The target, a resolvase/invertase-type recombinase catalytic domain-containing protein from Actinomycetes: MHQPRPPSRTAVVYLCTTVHTAPQPLVAACRAYADVRGWRVVDVQHDDTGQSDPTNPRERPALARAIETLRTTDASVLVTVSPEMISPLATELGQVTNRVVDAGGFIHTMGWASAQLLNRRSA

The starting design, a 65-residue minibinder: QEKERLIKELEQRKKIFQEWLDEIDEELRTKGKILPKEWVERSHIDKEQIKFVIKKFEEKLEAMQ

Predicted structure:
């Protein structure tokens, strides 16, 4: 059977918010953004721990799961809103970037302007 | 045997990213003047990260030889 394979452009969405921010509008914005890019979302992972804190770092199990999805599937891009969702600390951001690259993908930040526009559509 | 399978998988993944890089270049060449500035800037950032991914695959492939 000769079956064309569609180009594999698949994404994992990662979000990091506080417990006081419902993630659903941002998830919807990321999915709409991925649709615009032609990327199929295969996984959505969310930490509610807030931004990384250099004086009291917290585990981010959803980030680890997102990276594992890149390693174990054909997902190629980790989509998030801003670099601060990964980390505001340059050293940690670099370390996570290296983990994502070692897993076979890269980090794409859609930006808050795009997130706000796509939330207007969802509303 | 298993090493040869891993090499083939790494080469296939590298090719996927090379094709992605080429598509970004073509989009910028043909539509760059009409695309939003933010889109163009993100595309350049994506290109640089994809180059790092390709380099990492190349380094892994070289280390296996």
């Amino acid at each position: 059977m000769h079956q064309p394979r569609p180009p594999s452009r698949t994404a994992v969405v990662y979000l990091c918010t506080t417990v006081h921010t419902a993630p659903q509008p941002l998830v919807a914005a990321c999915r709409a953004y991925a649709d615009v890019r032609g990327w199929r979302v295969v996984d959505v992972q969310h930490d509610d721990t807030g931004q990384s804190d250099p004086t009291n770092p917290r585990e981010r199990p959803a980030l680890a799961r997102a990276i594992e999805t890149l390693r174990t599937t054909d997902a190629s891009v980790l989509v998030t809103v801003s670099p601060e969702m990964i980390s505001p600390l340059a050293t940690e951001l670099g370390q996570v970037t290296n983990r994502v690259v070692d897993a076979g993908g890269f980090i794409h930040t859609m930006g808050w302007a795009s997130a706000q526009l796509l939330n207007r559509r969802s509303a | 045997q298993e090493k040869e399978r891993l090499i083939k998988e790494l080469e296939q993944r590298k090719k996927i990213f090379q094709e992605w890089l080429d598509e970004i270049d073509e989009e910028l060449r043909t539509k760059g003047k009409i695309l939003p500035k933010e889109w163009v800037e993100r595309s350049h950032i994506d290109k640089e990260q994809i180059k790092f991914v390709i380099k990492k695959f190349e380094e892994k492939l070289e280390a296996m030889q």

Two binder helices lie against a target strand running from F106 to T109. Nearby, the target offers a helix bearing T97, N98, V101 and D102, and loops bearing R5, R9, S76 and G104. All structures and binding effects here come from computation, with no measurements behind them. Each variant is built on and compared with the best design so far, called the template.

Q: Binder E19 grazes target R9, and binder I50 rests on target F106. What do E19D and I50M do?

A: The variant is predicted to bind better and becomes the template. Both new residues keep the same partners, so the contacts don't explain the gain.

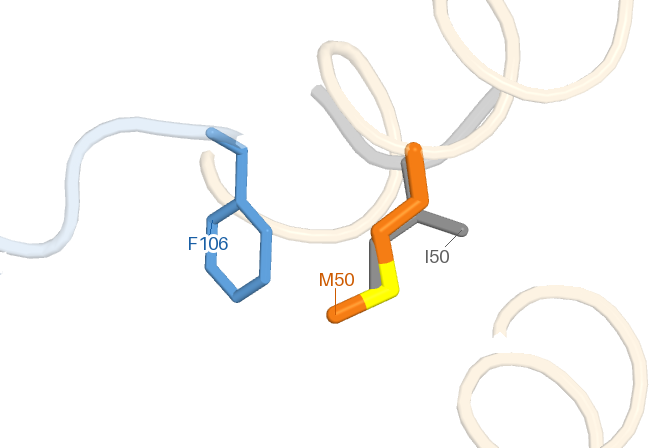
I50M beside target F106, with the old side chain gray, the new one orange and target residues blue. In every panel, a dashed line is a polar contact in that particular model; the description keeps to bonds found in a majority of the models.

Q: Binder R42 hydrogen-bonds to target Y33 and the M110 backbone, while binder V53 nestles against target V101, G104 and G105. What about R42F with V53T?

A: The modelled interaction gets far weaker, and the binder cannot be placed reliably. Burying threonine's hydroxyl may be costly, or the phenylalanine may fit poorly.

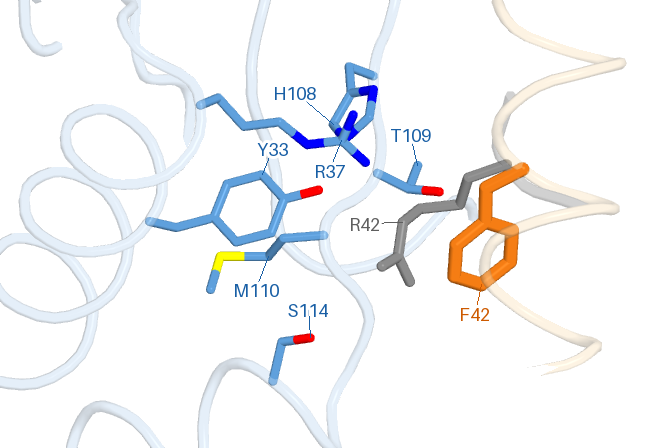
R42F overlaid on the template's pose, near target Y33, R37, H108 and M110.

Q: Binder W20 spans target R9, W39, S76, V77 and F106, and binder E23 forms a salt bridge with that arginine. How do W20D and E23Q fare?

A: They are predicted to be strongly deleterious. D20 takes over pairing with target R9 but loses the ring's other partners, and Q23 makes no lasting contact. A charge beside this largely hydrophobic patch may be unwelcome.

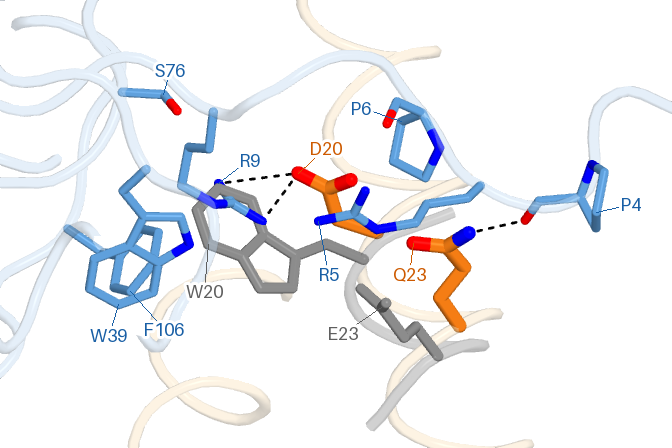
W20D and E23Q with target R9, W39, S76 and F106.

Q: Binder M50 lies on target F106, and binder F52 only brushes target V101. What follows from M50I and F52R?

A: This is expected to be a stronger binder, and both swaps carry forward. The restored I50 still meets target F106, while R52 lies along target V101 and hydrogen-bonds to N98. Arginine's greasy stem and polar tip plausibly suit this mixed surface.

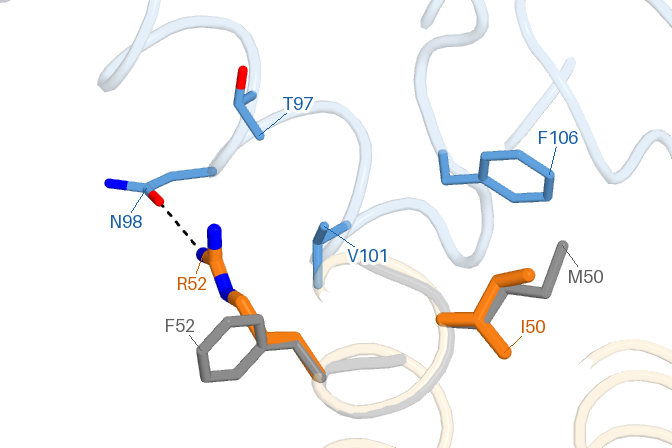
F52R and M50I with target T97, N98, V101 and F106.

Q: Binder E23, R52 and K56 make polar links to target R9, N98 and D102, respectively. What happens with E23D, R52F and K56L?

A: The variant is predicted to bind far worse. D23 keeps its salt bridge, but L56 and, marginally, F52 reach only target V101. Losing both polar links to the target helix is a likely cause.

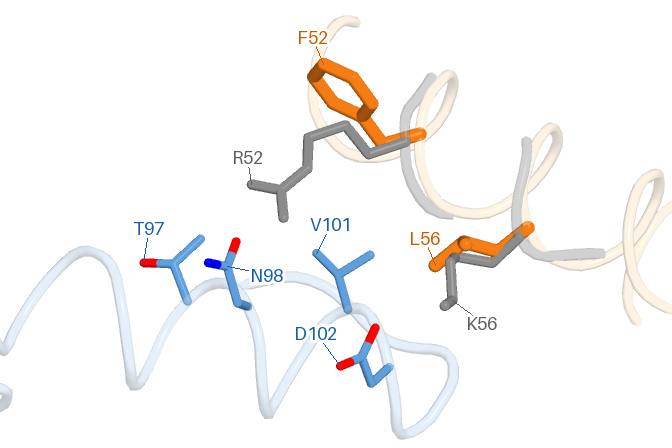
K56L and R52F facing target N98, V101 and D102.

Q: Binder W20 covers the patch around target V77, binder W39 leans on target R37, and binder R42 bonds to target Y33 and M110. What about W20L, W39D and R42Q?

A: The modelled interaction gets weaker. L20 retains only target R9 and F106, D39 has no stable partner, and Q42 hydrogen-bonds to target T109. No single swap can be blamed.

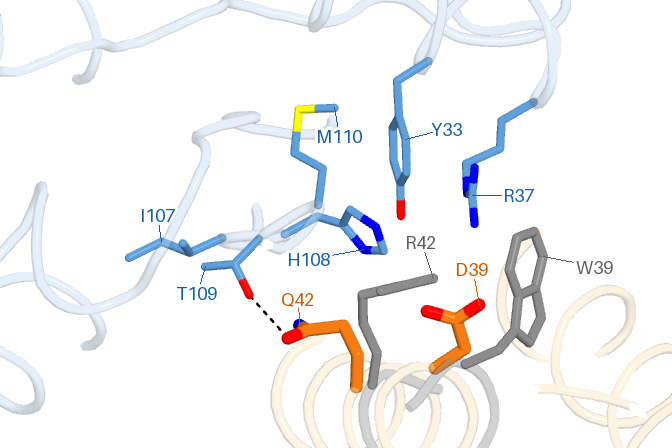
R42Q and W39D near target Y33, R37 and T109.

Q: Binder F17, Q49 and I50 all touch target F106, and Q49 also hydrogen-bonds to the target's I107 backbone. How do F17Q, Q49Y and I50F turn out?

A: Together they are predicted to be severely damaging, leaving no trustworthy binding geometry. Possible causes include lost hydrophobic cover at 17, a broken backbone bond at 49, and crowding by the new rings.

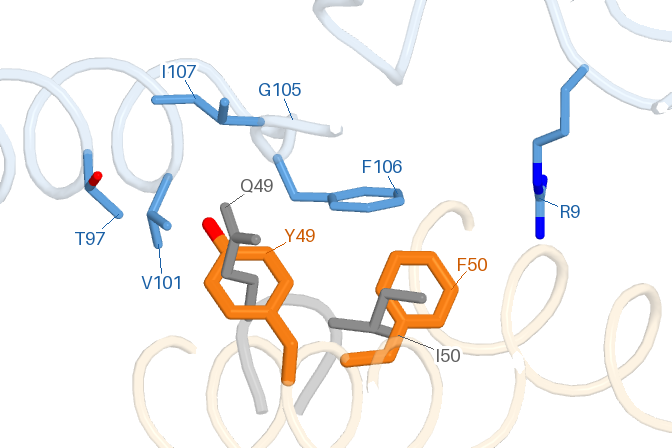
Q49Y and I50F around target T97, F106 and I107.

Q: Binder F17 sits against target S76 and F106, binder E38 has no regular partner, and binder K56 pairs with target D102. What do F17Y, E38G and K56E bring?

A: A much weaker binder is expected, and its placement is uncertain. E56 could repel target D102, tyrosine's hydroxyl may not fit, and glycine can loosen a helix.

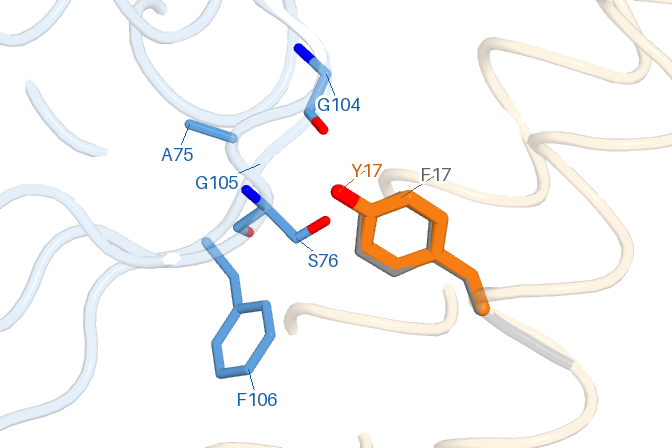
F17Y superimposed on the template's pose, beside target S76, G104 and F106.

Q: Binder W20 reaches from target R9 to F106, and binder R42 bonds to target Y33 and M110 near positively charged R37. What about W20A with R42Q?

A: The pair is predicted to be neutral, and the template stays. The A20 backbone bonds to target R9, Q42 bonds to target T109, and binder E27 gains a salt bridge to target R37. These links may offset the missing ring, so lost bulk alone seems not to explain the earlier results at 20.

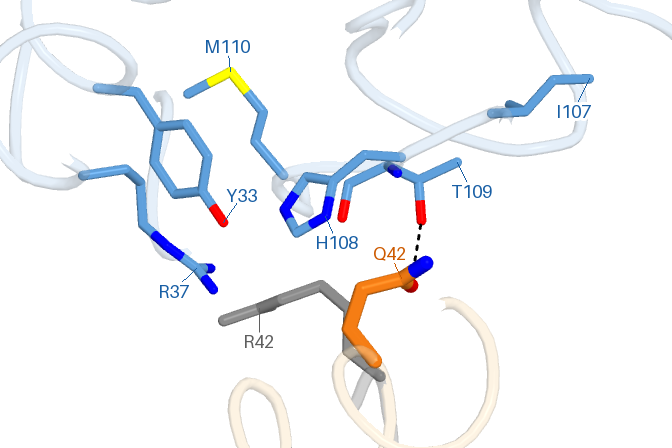
R42Q among target Y33, R37, H108 and T109.

Q: Binder I16 skims target S8 and R9, binder W39 rests on target R37, and binder F57 grazes target G104. What comes of I16D, W39A and F57I?

A: The set is predicted to be beneficial and joins the template. D16 forms a salt bridge with target R5, while A39 and I57 make no sustained contact. Binder R42 also leaves target R37 and H108. The new charge pair and reduced repulsion may both contribute.

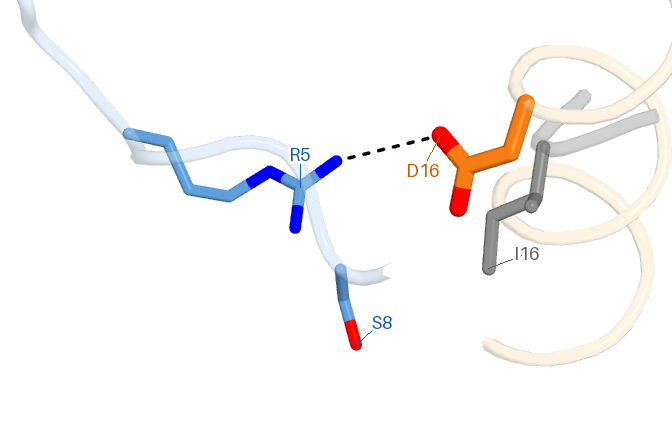
I16D beside target R5 and S8.

Q: Binder R13 hydrogen-bonds to the target backbone at D74, A75 and G104, as binder R42 now does at target T109. What do R13K and R42Q change?

A: Predicted binding is about the same, so neither swap is kept. K13 retains only the bond to target G104, and Q42 bonds to target T109. Other hydrogen-bond donors can apparently serve here.

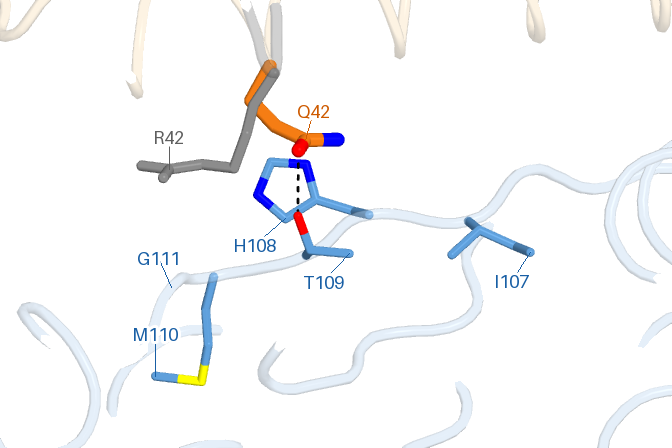
R42Q alongside target H108, T109 and M110.

Q: With binder R13 holding the target backbone and binder D16 paired with target R5, how do R13Y and D16W fare?

A: The modelled interaction becomes much weaker. Both rings lie against target P7, and W16 bonds to its backbone while also touching target S8, R9 and S76. That added surface seemingly cannot repay the lost polar links.

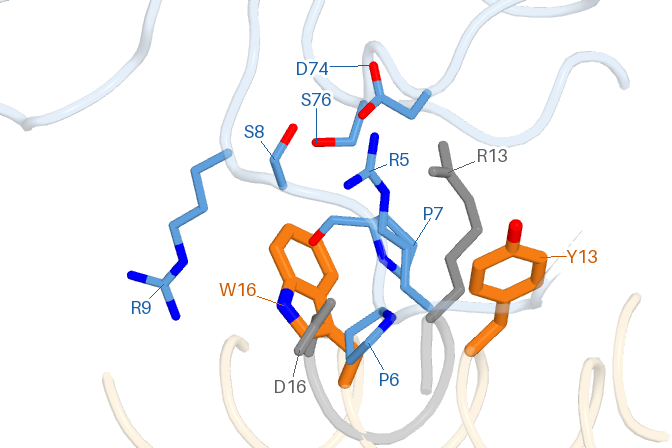
D16W and R13Y with target R5, P7, R9 and D74.

Q: Binder E23 pairs with target R9, binder D46 hydrogen-bonds to target H108, and binder V53 fits against target V101, G104 and G105. What about E23D, D46V and V53N?

A: This variant is predicted to bind far worse, with no dependable arrangement. Valine cannot replace aspartate's hydrogen bond, and asparagine brings polarity to a snug hydrophobic contact. Either could be responsible.

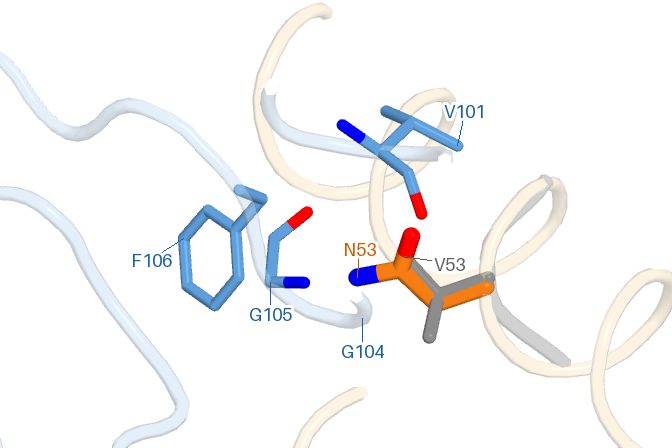
V53N overlaid on the template's pose, by target V101, G104, G105 and F106.

Q: Binder D16, E23 and K56 form salt bridges with target R5, R9 and D102, respectively. What follows from D16Y, E23D and K56G?

A: The swaps are predicted to be tolerated, leaving the template in place. Y16 hydrogen-bonds to target S76 and the S8 backbone, D23 keeps its bridge, and G56 loses contact. Gains at 16 may balance the lost charge pairs.

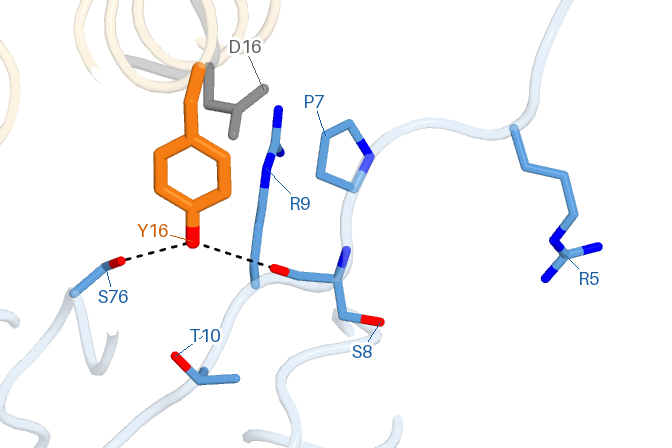
D16Y among target R5, S8, R9 and S76.

Q: Binder W20 and Q49 both meet target F106, while Q49 bonds to target I107 and binder R52 to target N98. What do W20I, Q49F and R52S do?

A: They are predicted to be highly deleterious, and the complex is too uncertain to read. Phenylalanine cannot make glutamine's hydrogen bond, and serine is probably too short to replace arginine. The swap at 20 may also contribute.

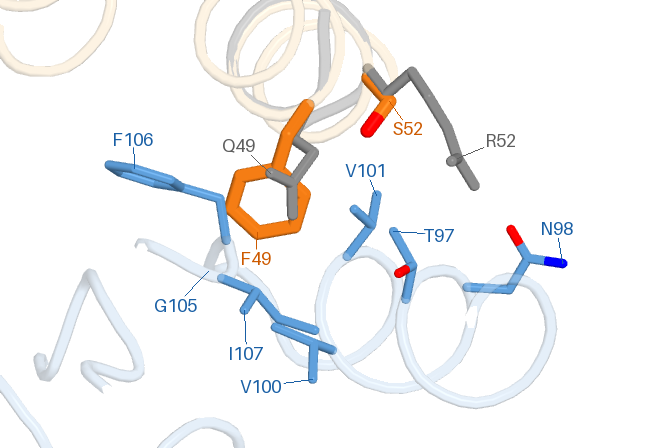
Q49F and R52S superimposed on the template's pose, near target N98, V101, F106 and I107.

Q: Binder E38 has no consistent contact, while binder K56 touches target V101 and pairs with D102. How about E38S and K56R?

A: The modelled interaction is essentially unchanged, and the template stands. R56 keeps both partners, as befits another long, positive side chain.

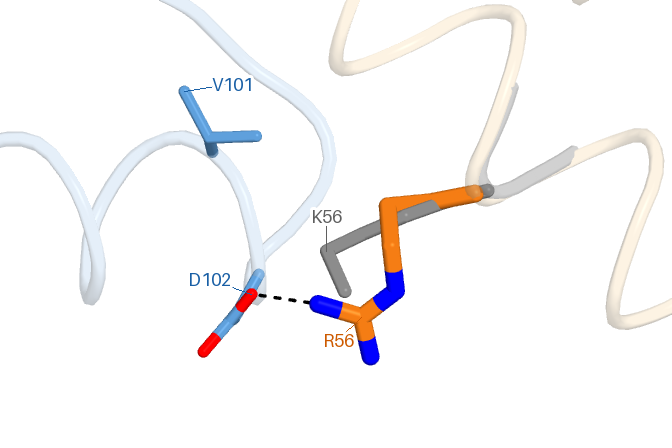
K56R next to target V101 and D102.

Q: Binder D16 pairs with target R5, binder R42 bonds to target T109, and binder I50 rests on target F106. What happens with D16Y, R42D and I50A?

A: The result is expected to be a far weaker binder. Y16 touches target S8, D42 and A50 hardly reach the target, and binder Q49 loses its backbone bond. Since D16Y appeared in a tolerated variant, suspicion falls on the other swaps, which may loosen the hold on the strand.

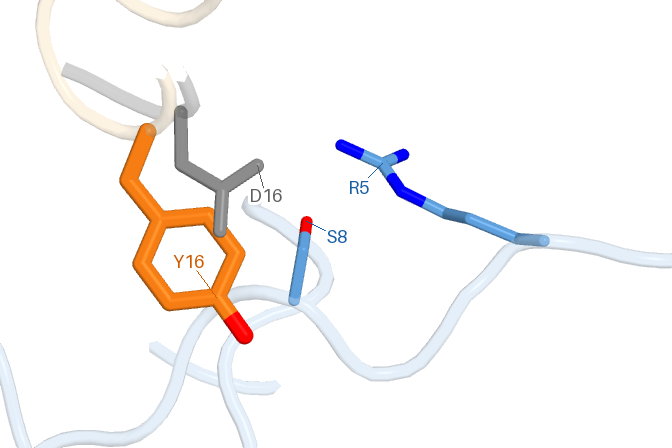
D16Y near target R5 and S8.

The best design overall is the template formed by I16D, W39A and F57I, which also carries E19D and F52R and is predicted to bind far better than the start: QEKERLIKELEQRKKDFQDWLDEIDEELRTKGKILPKEAVERSHIDKEQIKRVIKKIEEKLEAMQ

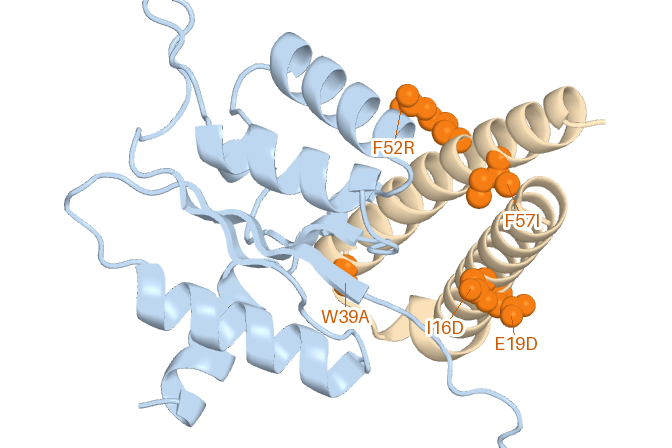
The final complex, with the target pale blue, the binder pale orange and side chains that differ from the start as orange spheres.

The predictions favor a hydrophobic center, with binder F17 and I50 on target F106 and binder V53 against target V101, G104 and G105. Binder W20 extends this patch, though alanine is tolerated there alongside R42Q. Around the center they favor hydrogen bonds: binder Q49 to the target's I107 backbone, binder D46 to target H108, arginine or glutamine at 42 for target T109, and arginine or lysine at 13 for the target's loop backbone.

At the rim, they favor acids at binder 16 and 23 facing target R5 and R9, arginine at 52 reaching target N98, and a positive residue at 56 facing target D102. Some rim pairs appear exchangeable for other contacts. Because swaps always come in groups, the cautions are inferences: avoid polar residues at binder 17 and 53, aromatics at 13 and 49, acids at 20, 42 and 56, and a tiny or aromatic side chain at 50.